Scientist: The target is a Capnocytophaga methyltransferase: MALFSYLQFLLKSTNQHGVHSPFVYNFVTKCLYNNQLIPKKELKHSSTTLSNLQVRLLLKIIRYFSAYHILTDDISIKNLSNINTCCCISTSSSRDTFDLIFVNHAPMNADLRDYLPLLHNDSILVINNIHQKEKEPLWQQLIADERVTVYVDVYVQGYVFVRKEQGKEGFYIRP

The starting minibinder is: PPDTPEERAARRERLLRELRAIAAEIERRGYAEASVAAFRRGAPALFRRFERTVRELFDEYEVPGRELRAILN

Backbone model:
């Protein structure tokens, strides 16, 4: 039952003892929970592949990190707000690194760890729908990798960082 | 502020009754079989009540997660 998956997430988010990482604290308070970063009136387009919450989170993250080079398996994100005019969106790994990688579809044989070498120290990997049955094993394998130093689970998306200055920590944040 | 043991027990019982009522409403409206996204979108007030009630029982009254799952089952 999807409700039991959410209950488990909710208990993890309740049981964690505060956010002691300044990086994660700022990410949560100044990005994820900051509706002024992307006001609702700027959400003028519907997505067929993303919920309104998922669109808003992605747009907040792009703005917060000033992401310019974006790799994605879902080219339709170029139609969201000003992404097409403000970002360089690629569907192939033609660069050494990207500022943001957005994974929406993750085909059946995907290994999300293959994205890790494409992240620089300030990059973010954004995985959509990490609690879907097909993706949850991929997400768990990804966050178990030793190269991942910070992961954030907001139920509808998961965020991964490879920041070398941090020890391994995971966070469960209600969206 | 500290409650008497009787006041604390009464609040705990009231919250358990509320969670059982929330679980019944989730089922009546068909959200037990829906995705979380559909539930949150279709009944946001009920979803918020669900979240708050579960969190308070778990954090404040230390109700174990398996007992909370049993009520929702």
């Amino acid at each position: 039952m999807a409700l039991f998956s959410y209950l488990q997430f909710l208990l993890k988010s309740t049981n964690q003892h505060g956010v002691h990482s300044p990086f994660v604290y700022n990410f949560v308070t100044k990005c994820l929970y900051n509706n002024q970063l992307i006001p609702k009136k700027e959400l003028k387009h519907s997505s067929t592949t993303l919920s309104n919450l998922q669109v808003r989170l992605l747009l907040k993250i792009i703005r917060y990190f000033s992401a310019y080079h974006i790799l994605t398996d879902d080219i339709s994100i170029k139609n969201l707000s000003n992404i097409n005019t403000c970002c360089c969106i690629s569907t192939s790994s033609s660069r050494d690194t990207f500022d943001l990688i957005f994974v929406n579809h993750a085909p059946m044989n995907a290994d999300l760890r293959d994205y890790l070498p494409l992240l620089h120290n300030d990059s973010i990997l954004v995985i959509n729908n990490i609690h879907q049955k097909e993706k949850e094993p991929l997400w768990q394998q990804l966050i178990a990798d030793e190269r991942v130093t910070v992961y954030v689970d907001v139920y509808v998306q998961g965020y991964v960082f490879v920041r070398k200055e941090q020890g391994k920590e995971g966070f469960y944040i209600r969206p | 502020p500290p409650d008497t043991p009787e006041e604390r027990a009464a609040r705990r019982e009231r919250l358990l009754r509320e969670l059982r009522a929330i679980a019944a409403e989730i089922e009546r409206r068909g959200y037990a079989e829906a995705s979380v996204a559909a539930f949150r979108r279709g009944a946001p007030a009920l979803f918020r009540r669900f979240e708050r009630t579960v969190r308070e029982l778990f954090d404040e009254y230390e109700v174990p997660g398996r007992e909370l799952r049993a009520i929702l089952n």

Where do they meet?

Colleague: Mainly along the target's N-terminal helix, at L3, Y6, L7, L10 and L11, with its Y155 and R174 nearby. All structures and outcomes here come from computation, not measurement. Each mutant is built on the parent, the best binder so far.

Scientist: Binder A32, in a loop, grazes target M1, and R41 on helix 2 has no stable contact. With A32R and R41E, does the binder hold on differently?

Colleague: Yes, it is predicted to hold better, and this becomes the parent. E41 hydrogen-bonds to target N52, while R32 brushes target M1, L3 and F4. The new bond may help, but neither mutation is tested alone.

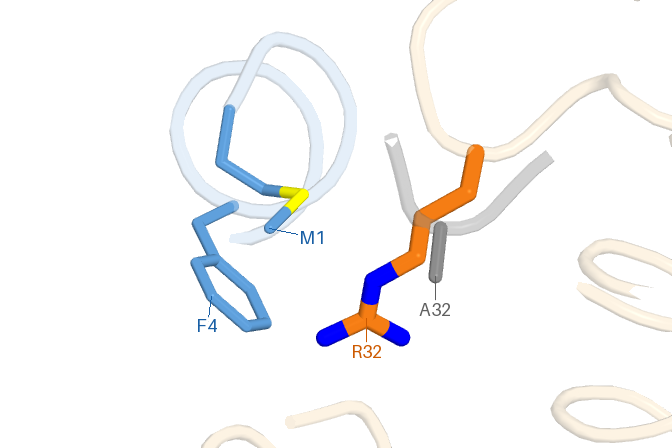
A32R beside target M1 and F4, with the old side chain gray, the new one orange and target residues blue. The close-ups each come from a single predicted structure, whose polar contacts are dashed; the text follows the consensus of the predictions, so the two can differ.

Scientist: V36 on helix 2 rests against target Y6 and Y155, and V54 on helix 3 against target L7 and L10. Would you expect V36Y with V54W to help?

Colleague: No, they should hinder engagement greatly. No reliable bound arrangement emerges, perhaps because large rings cannot fit where the valines sit.

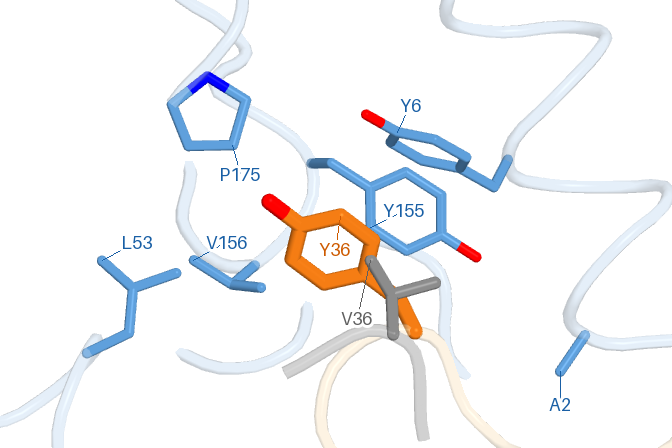
V36Y among target A2, Y6, L53, Y155, V156 and P175.

Scientist: R55 on helix 3 hydrogen-bonds to the backbone of target L10 and L11, close to target R174. Tell me if R55I compromises binding.

Colleague: It doesn't; predicted binding strengthens, and R55I is kept. Isoleucine packs against target L10, T14 and R174. Relieving repulsion between the arginines probably outweighs the lost hydrogen bonds.

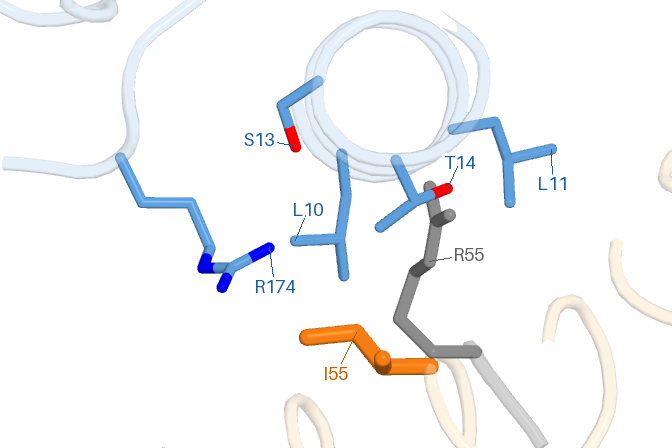
R55I with target L10, L11, S13, T14 and R174.

Scientist: A21 on helix 1 makes no lasting target contact. Does A21S change the hold?

Colleague: Not really; the prediction is about the same, so the parent stays. Serine finds no partner either, which likely explains it.

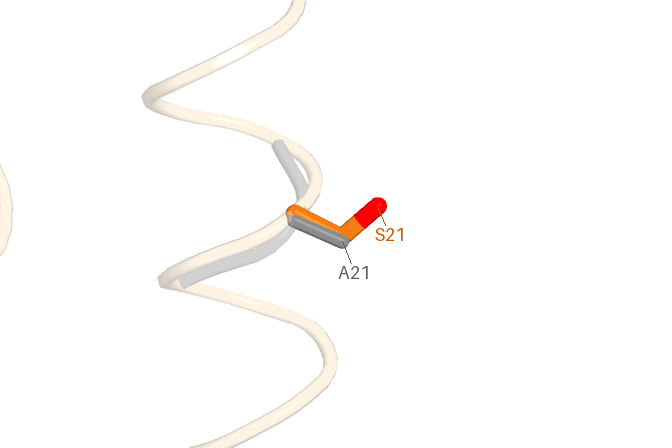
A21S, with no target residue near enough to draw.

Scientist: In this parent, E41 only skims target S51 and N52. Should E41D help?

Colleague: No, it should hinder engagement. Aspartate skims those residues and target L53. Its shorter reach may make bonding to N52 harder, though such faint contacts leave that uncertain.

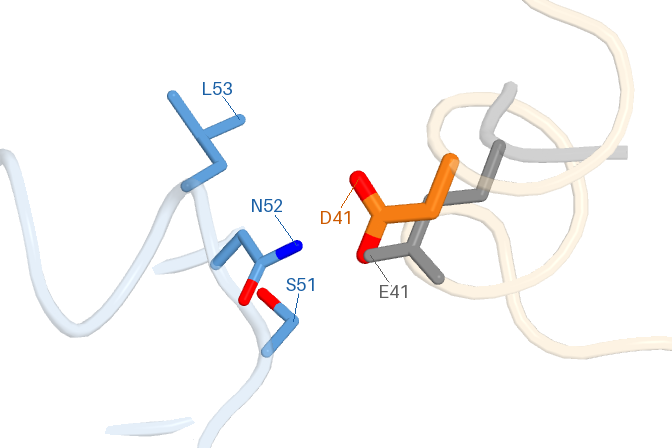
E41D near target S51, N52 and L53.

Scientist: R40 on helix 2 leans on target L53, and L72 on helix 4 on target L7. Tell me if R40H with L72H compromises binding.

Colleague: Yes, modelled binding is compromised. H40 still meets L53, but H72 trades L7 for target L3 and F4, and helix 3 loses contacts with target T14 and N15. Histidine may be too polar for the greasy patch around L7, though either mutation could be responsible.

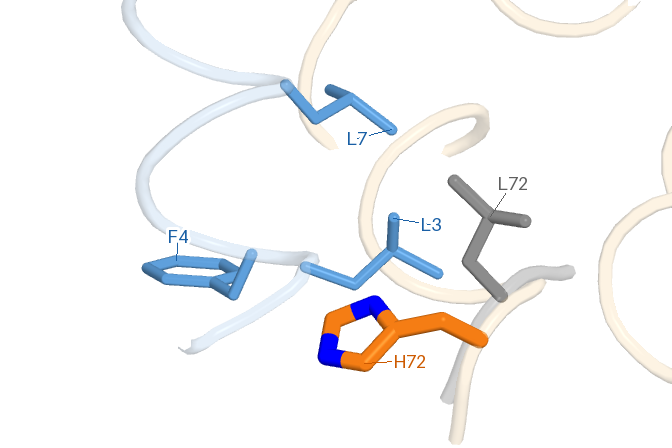
L72H beside target L3, F4 and L7.

Scientist: If that same leucine on target L7 gets L72V instead, is the hold any different?

Colleague: Not really, by prediction, and L72 stays. Valine retains L7 and adds target L3, so a smaller hydrophobic side chain seems adequate.

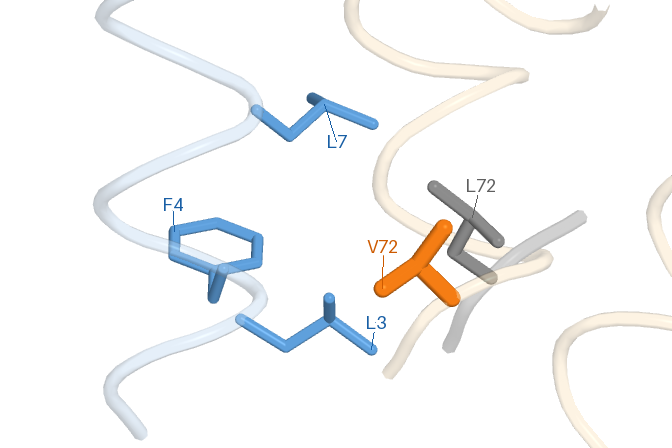
L72V beside target L3, F4 and L7.

Scientist: I55 touches target L10, T14 and R174. D59 on helix 3 has no steady partner, and L68 on helix 4 grazes target L7 and L11. Would I55P, D59H and L68K help?

Colleague: No, they should hinder engagement severely. The binder cannot be placed with confidence. Proline may disrupt helix 3, and lysine brings charge near the target's leucines, but the effects cannot be separated.

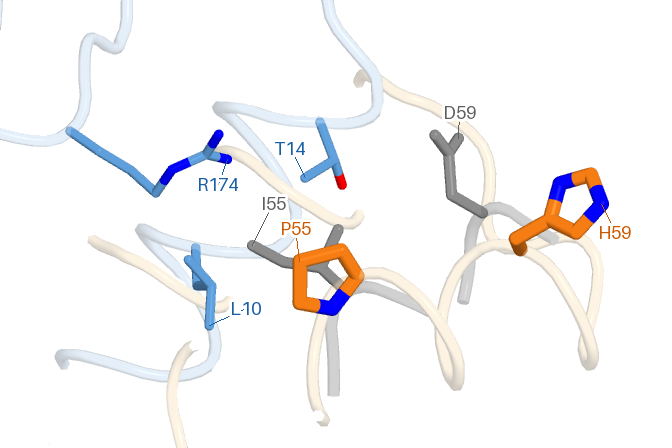
I55P and D59H laid onto the parent's pose, with target L10, T14 and R174.

Scientist: F47 on helix 3 meets target Y6, and R69 on helix 4 lies against target F4 and L7. Do F47V and R69S compromise binding?

Colleague: Yes, computed binding weakens. V47 no longer reaches Y6, and S69 exchanges its packing for a hydrogen bond to target Q8. The lost packing apparently outweighs the contacts gained.

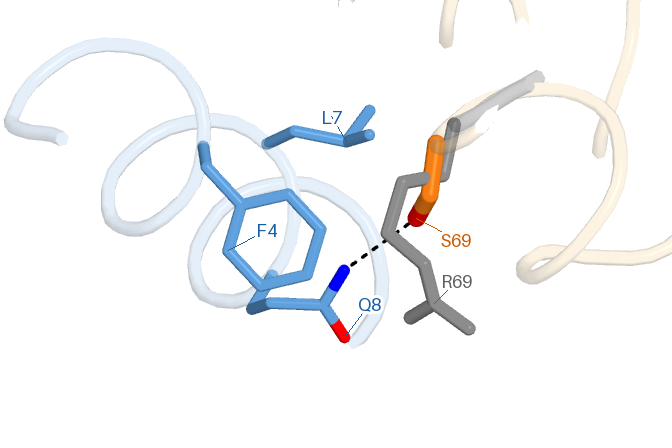
R69S with target F4, L7 and Q8.

Scientist: E41 skims target S51 and N52, G65 on helix 4 brushes target L11, and R69 covers target F4 and L7. Do E41A, G65I and R69Y alter the hold?

Colleague: Yes, the predicted hold is far weaker. I65 packs against L11 and Y69 keeps F4 and L7, but A41 contacts nothing steadily. Binder I55 also loses target R174, and L72 loses target L7. Added bulk may shift helix 4, and removing the glutamate may cost something too.

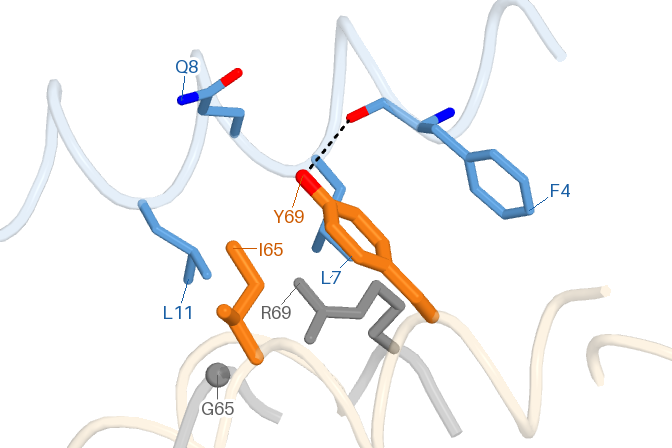
R69Y and G65I with target F4, L7, Q8 and L11.

Scientist: R17 on helix 1 and A37 on helix 2 lack stable contacts, while F58 on helix 3 touches target L11, T14 and N15. Would you expect R17A, A37P and F58Y to help?

Colleague: Yes, they should, and all three carry forward. P37 nestles against target S51 and V156, Y58 keeps the ring's contacts while hydrogen-bonding to N15, and A17 stays off the interface. The proline's packing and the tyrosine's hydroxyl are both plausible contributors.

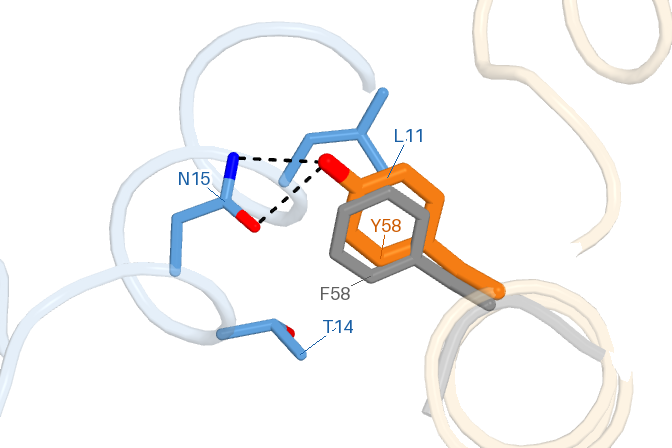
F58Y beside target L11, T14 and N15.

Scientist: R29 on helix 1 and A38 on helix 2 have no regular partners, and D59 now touches target T14. Tell me if R29K, A38E and D59E compromise binding.

Colleague: No, predicted binding is intact but no better, so the parent stands. K29 and E38 remain unengaged and E59 keeps T14, so the target probably sees little difference.

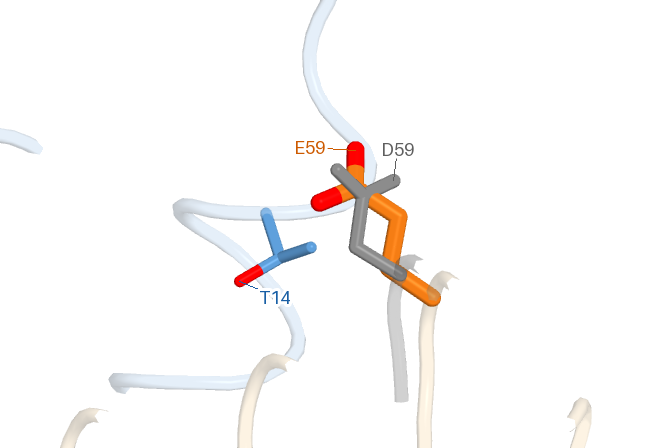
D59E next to target T14.

Scientist: R29 is off the interface, but R32 and helix 2's F39 both lightly touch target L3. With R32Q and F39L, does the binder hold differently?

Colleague: Yes, it loses much of its modelled hold. Q32 grazes target M1 and A2, and L39 packs against L3. These contacts don't explain so large a drop.

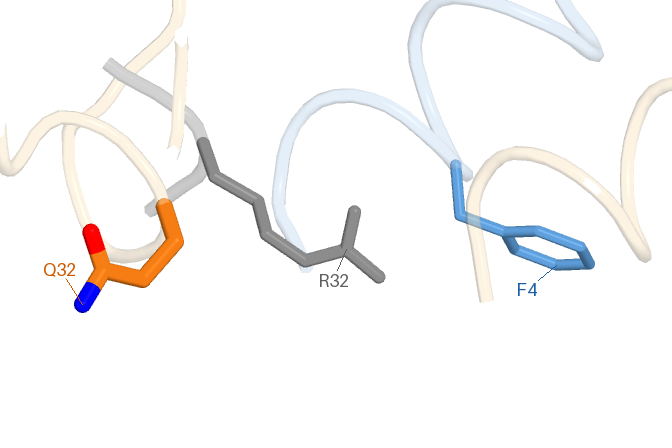
R32Q with target F4.

Scientist: Loop residue E33 just reaches target M1. Would E33D help, together with R29K at that unengaged position?

Colleague: No, predicted engagement seems unaffected, and neither is kept. D33 still brushes M1 and K29 has no partner, as suits conservative changes at the periphery.

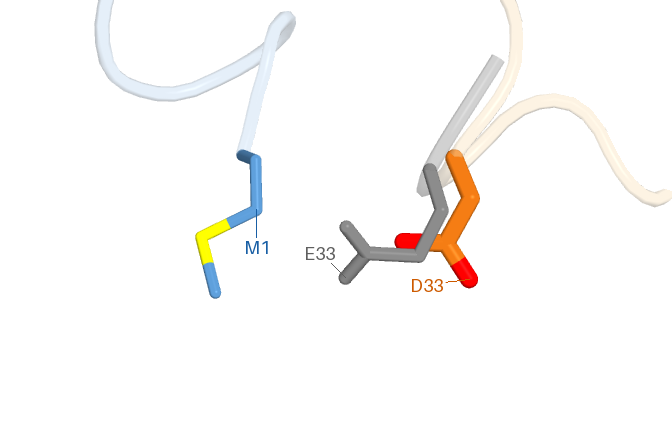
E33D near target M1.

Scientist: V36 sits against target Y6 and Y155. E51 on helix 3 hydrogen-bonds to that Y6 and touches target L10. Do V36T and E51Q compromise binding?

Colleague: Yes, severely in the prediction, which gives no trustworthy complex. Both roughly preserve shape, so chemistry is the likely cause: threonine puts a hydroxyl against aromatic rings, and glutamine removes the charge from Y6's partner. Either could dominate.

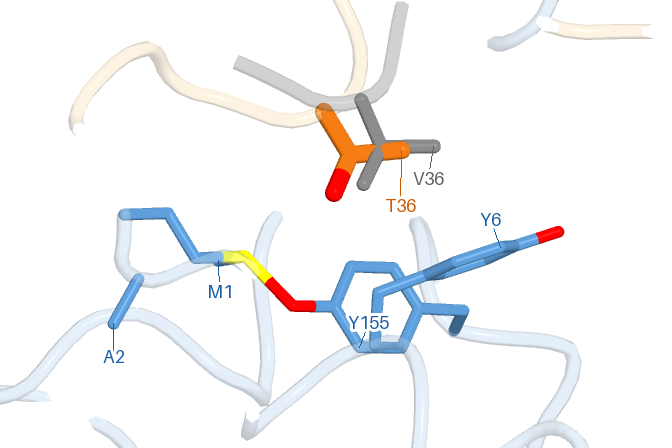
V36T among target M1, A2, Y6 and Y155.

Scientist: With V36 on target Y6 and Y155, and L72 on target L7, do V36I and L72F change the hold?

Colleague: Yes, it is expected to hold better, making this the parent. I36 adds target A2, and F72 spans target L3, F4 and L7. Either may fill hydrophobic space more fully.

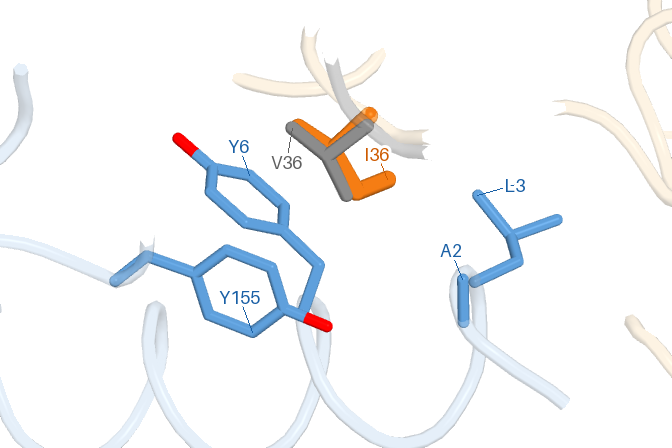
V36I among target A2, L3, Y6 and Y155.

Scientist: I36 now meets target A2, Y6 and Y155. R40 touches target L53 and bonds to target P175's backbone, while terminal N73 grazes target F4. Would I36L, R40Y and N73F help?

Colleague: No, they should hinder engagement. F73 packs against target L3 and F4, but L36 loses A2, Y40 loses the backbone bond, and E41's bond to target N52 disappears. Those losses probably exceed the gain.

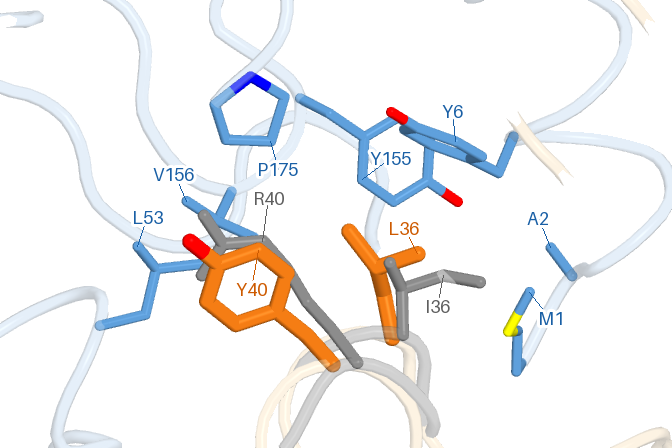
I36L and R40Y with target A2, Y6, L53, Y155 and P175.

Scientist: D59 touches target T14, R69 target F4 and L7, and F72 target L3, F4 and L7. Tell me if D59K, R69Q and F72L compromise binding.

Colleague: They don't; predicted binding strengthens, and all are kept. K59 hydrogen-bonds to target S13's backbone, despite the like charge of target R174 nearby. Q69 and L72 both retain F4 and L7, and Q69 bonds to target Q8. The new bonds may offset losses elsewhere, including Y58's packing against target T14 and N15.

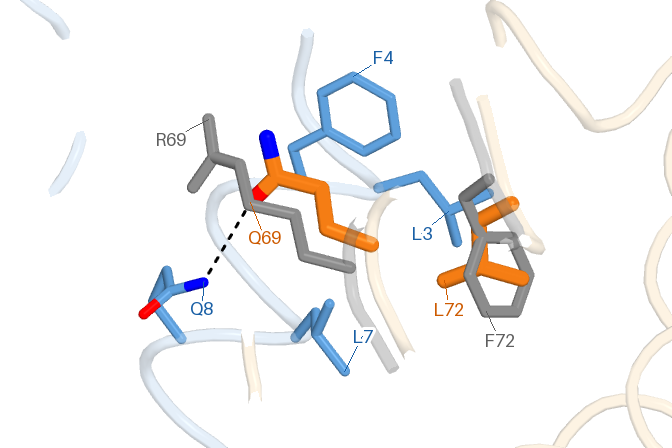
R69Q and F72L with target L3, F4, L7 and Q8.

Scientist: Which design is best overall?

Colleague: That last mutant, which has a confidently modelled interface and is predicted to bind far better than the start: PPDTPEERAARRERLLAELRAIAAEIERRGYREASIPAFREGAPALFRRFERTVIELYKEYEVPGRELQAILN

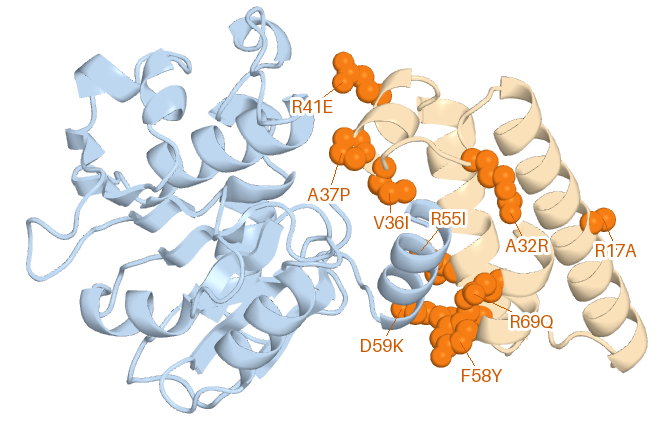
The final complex, with the target pale blue, the binder pale orange and side chains that differ from the start as orange spheres.

Scientist: So what does this target want from a binder?

Colleague: The predictions favor hydrophobic cover for its N-terminal helix, supplied by binder F47, F50, V54 and a nonpolar residue at 72. Binder position 36 suits valine or isoleucine, and 55 prefers isoleucine to arginine. Around that core, they favor binder P37 and Y58 for packing, and R40, E41, E51, K59 and Q69 for hydrogen bonds, though most of that evidence comes from combined mutations.

They argue against shortening E41. Less certainly, they disfavor big rings at 36 and 54, polarity at 36, proline at 55, trimming F47, added bulk at 65 and 69, and replacing R32 and F39 together.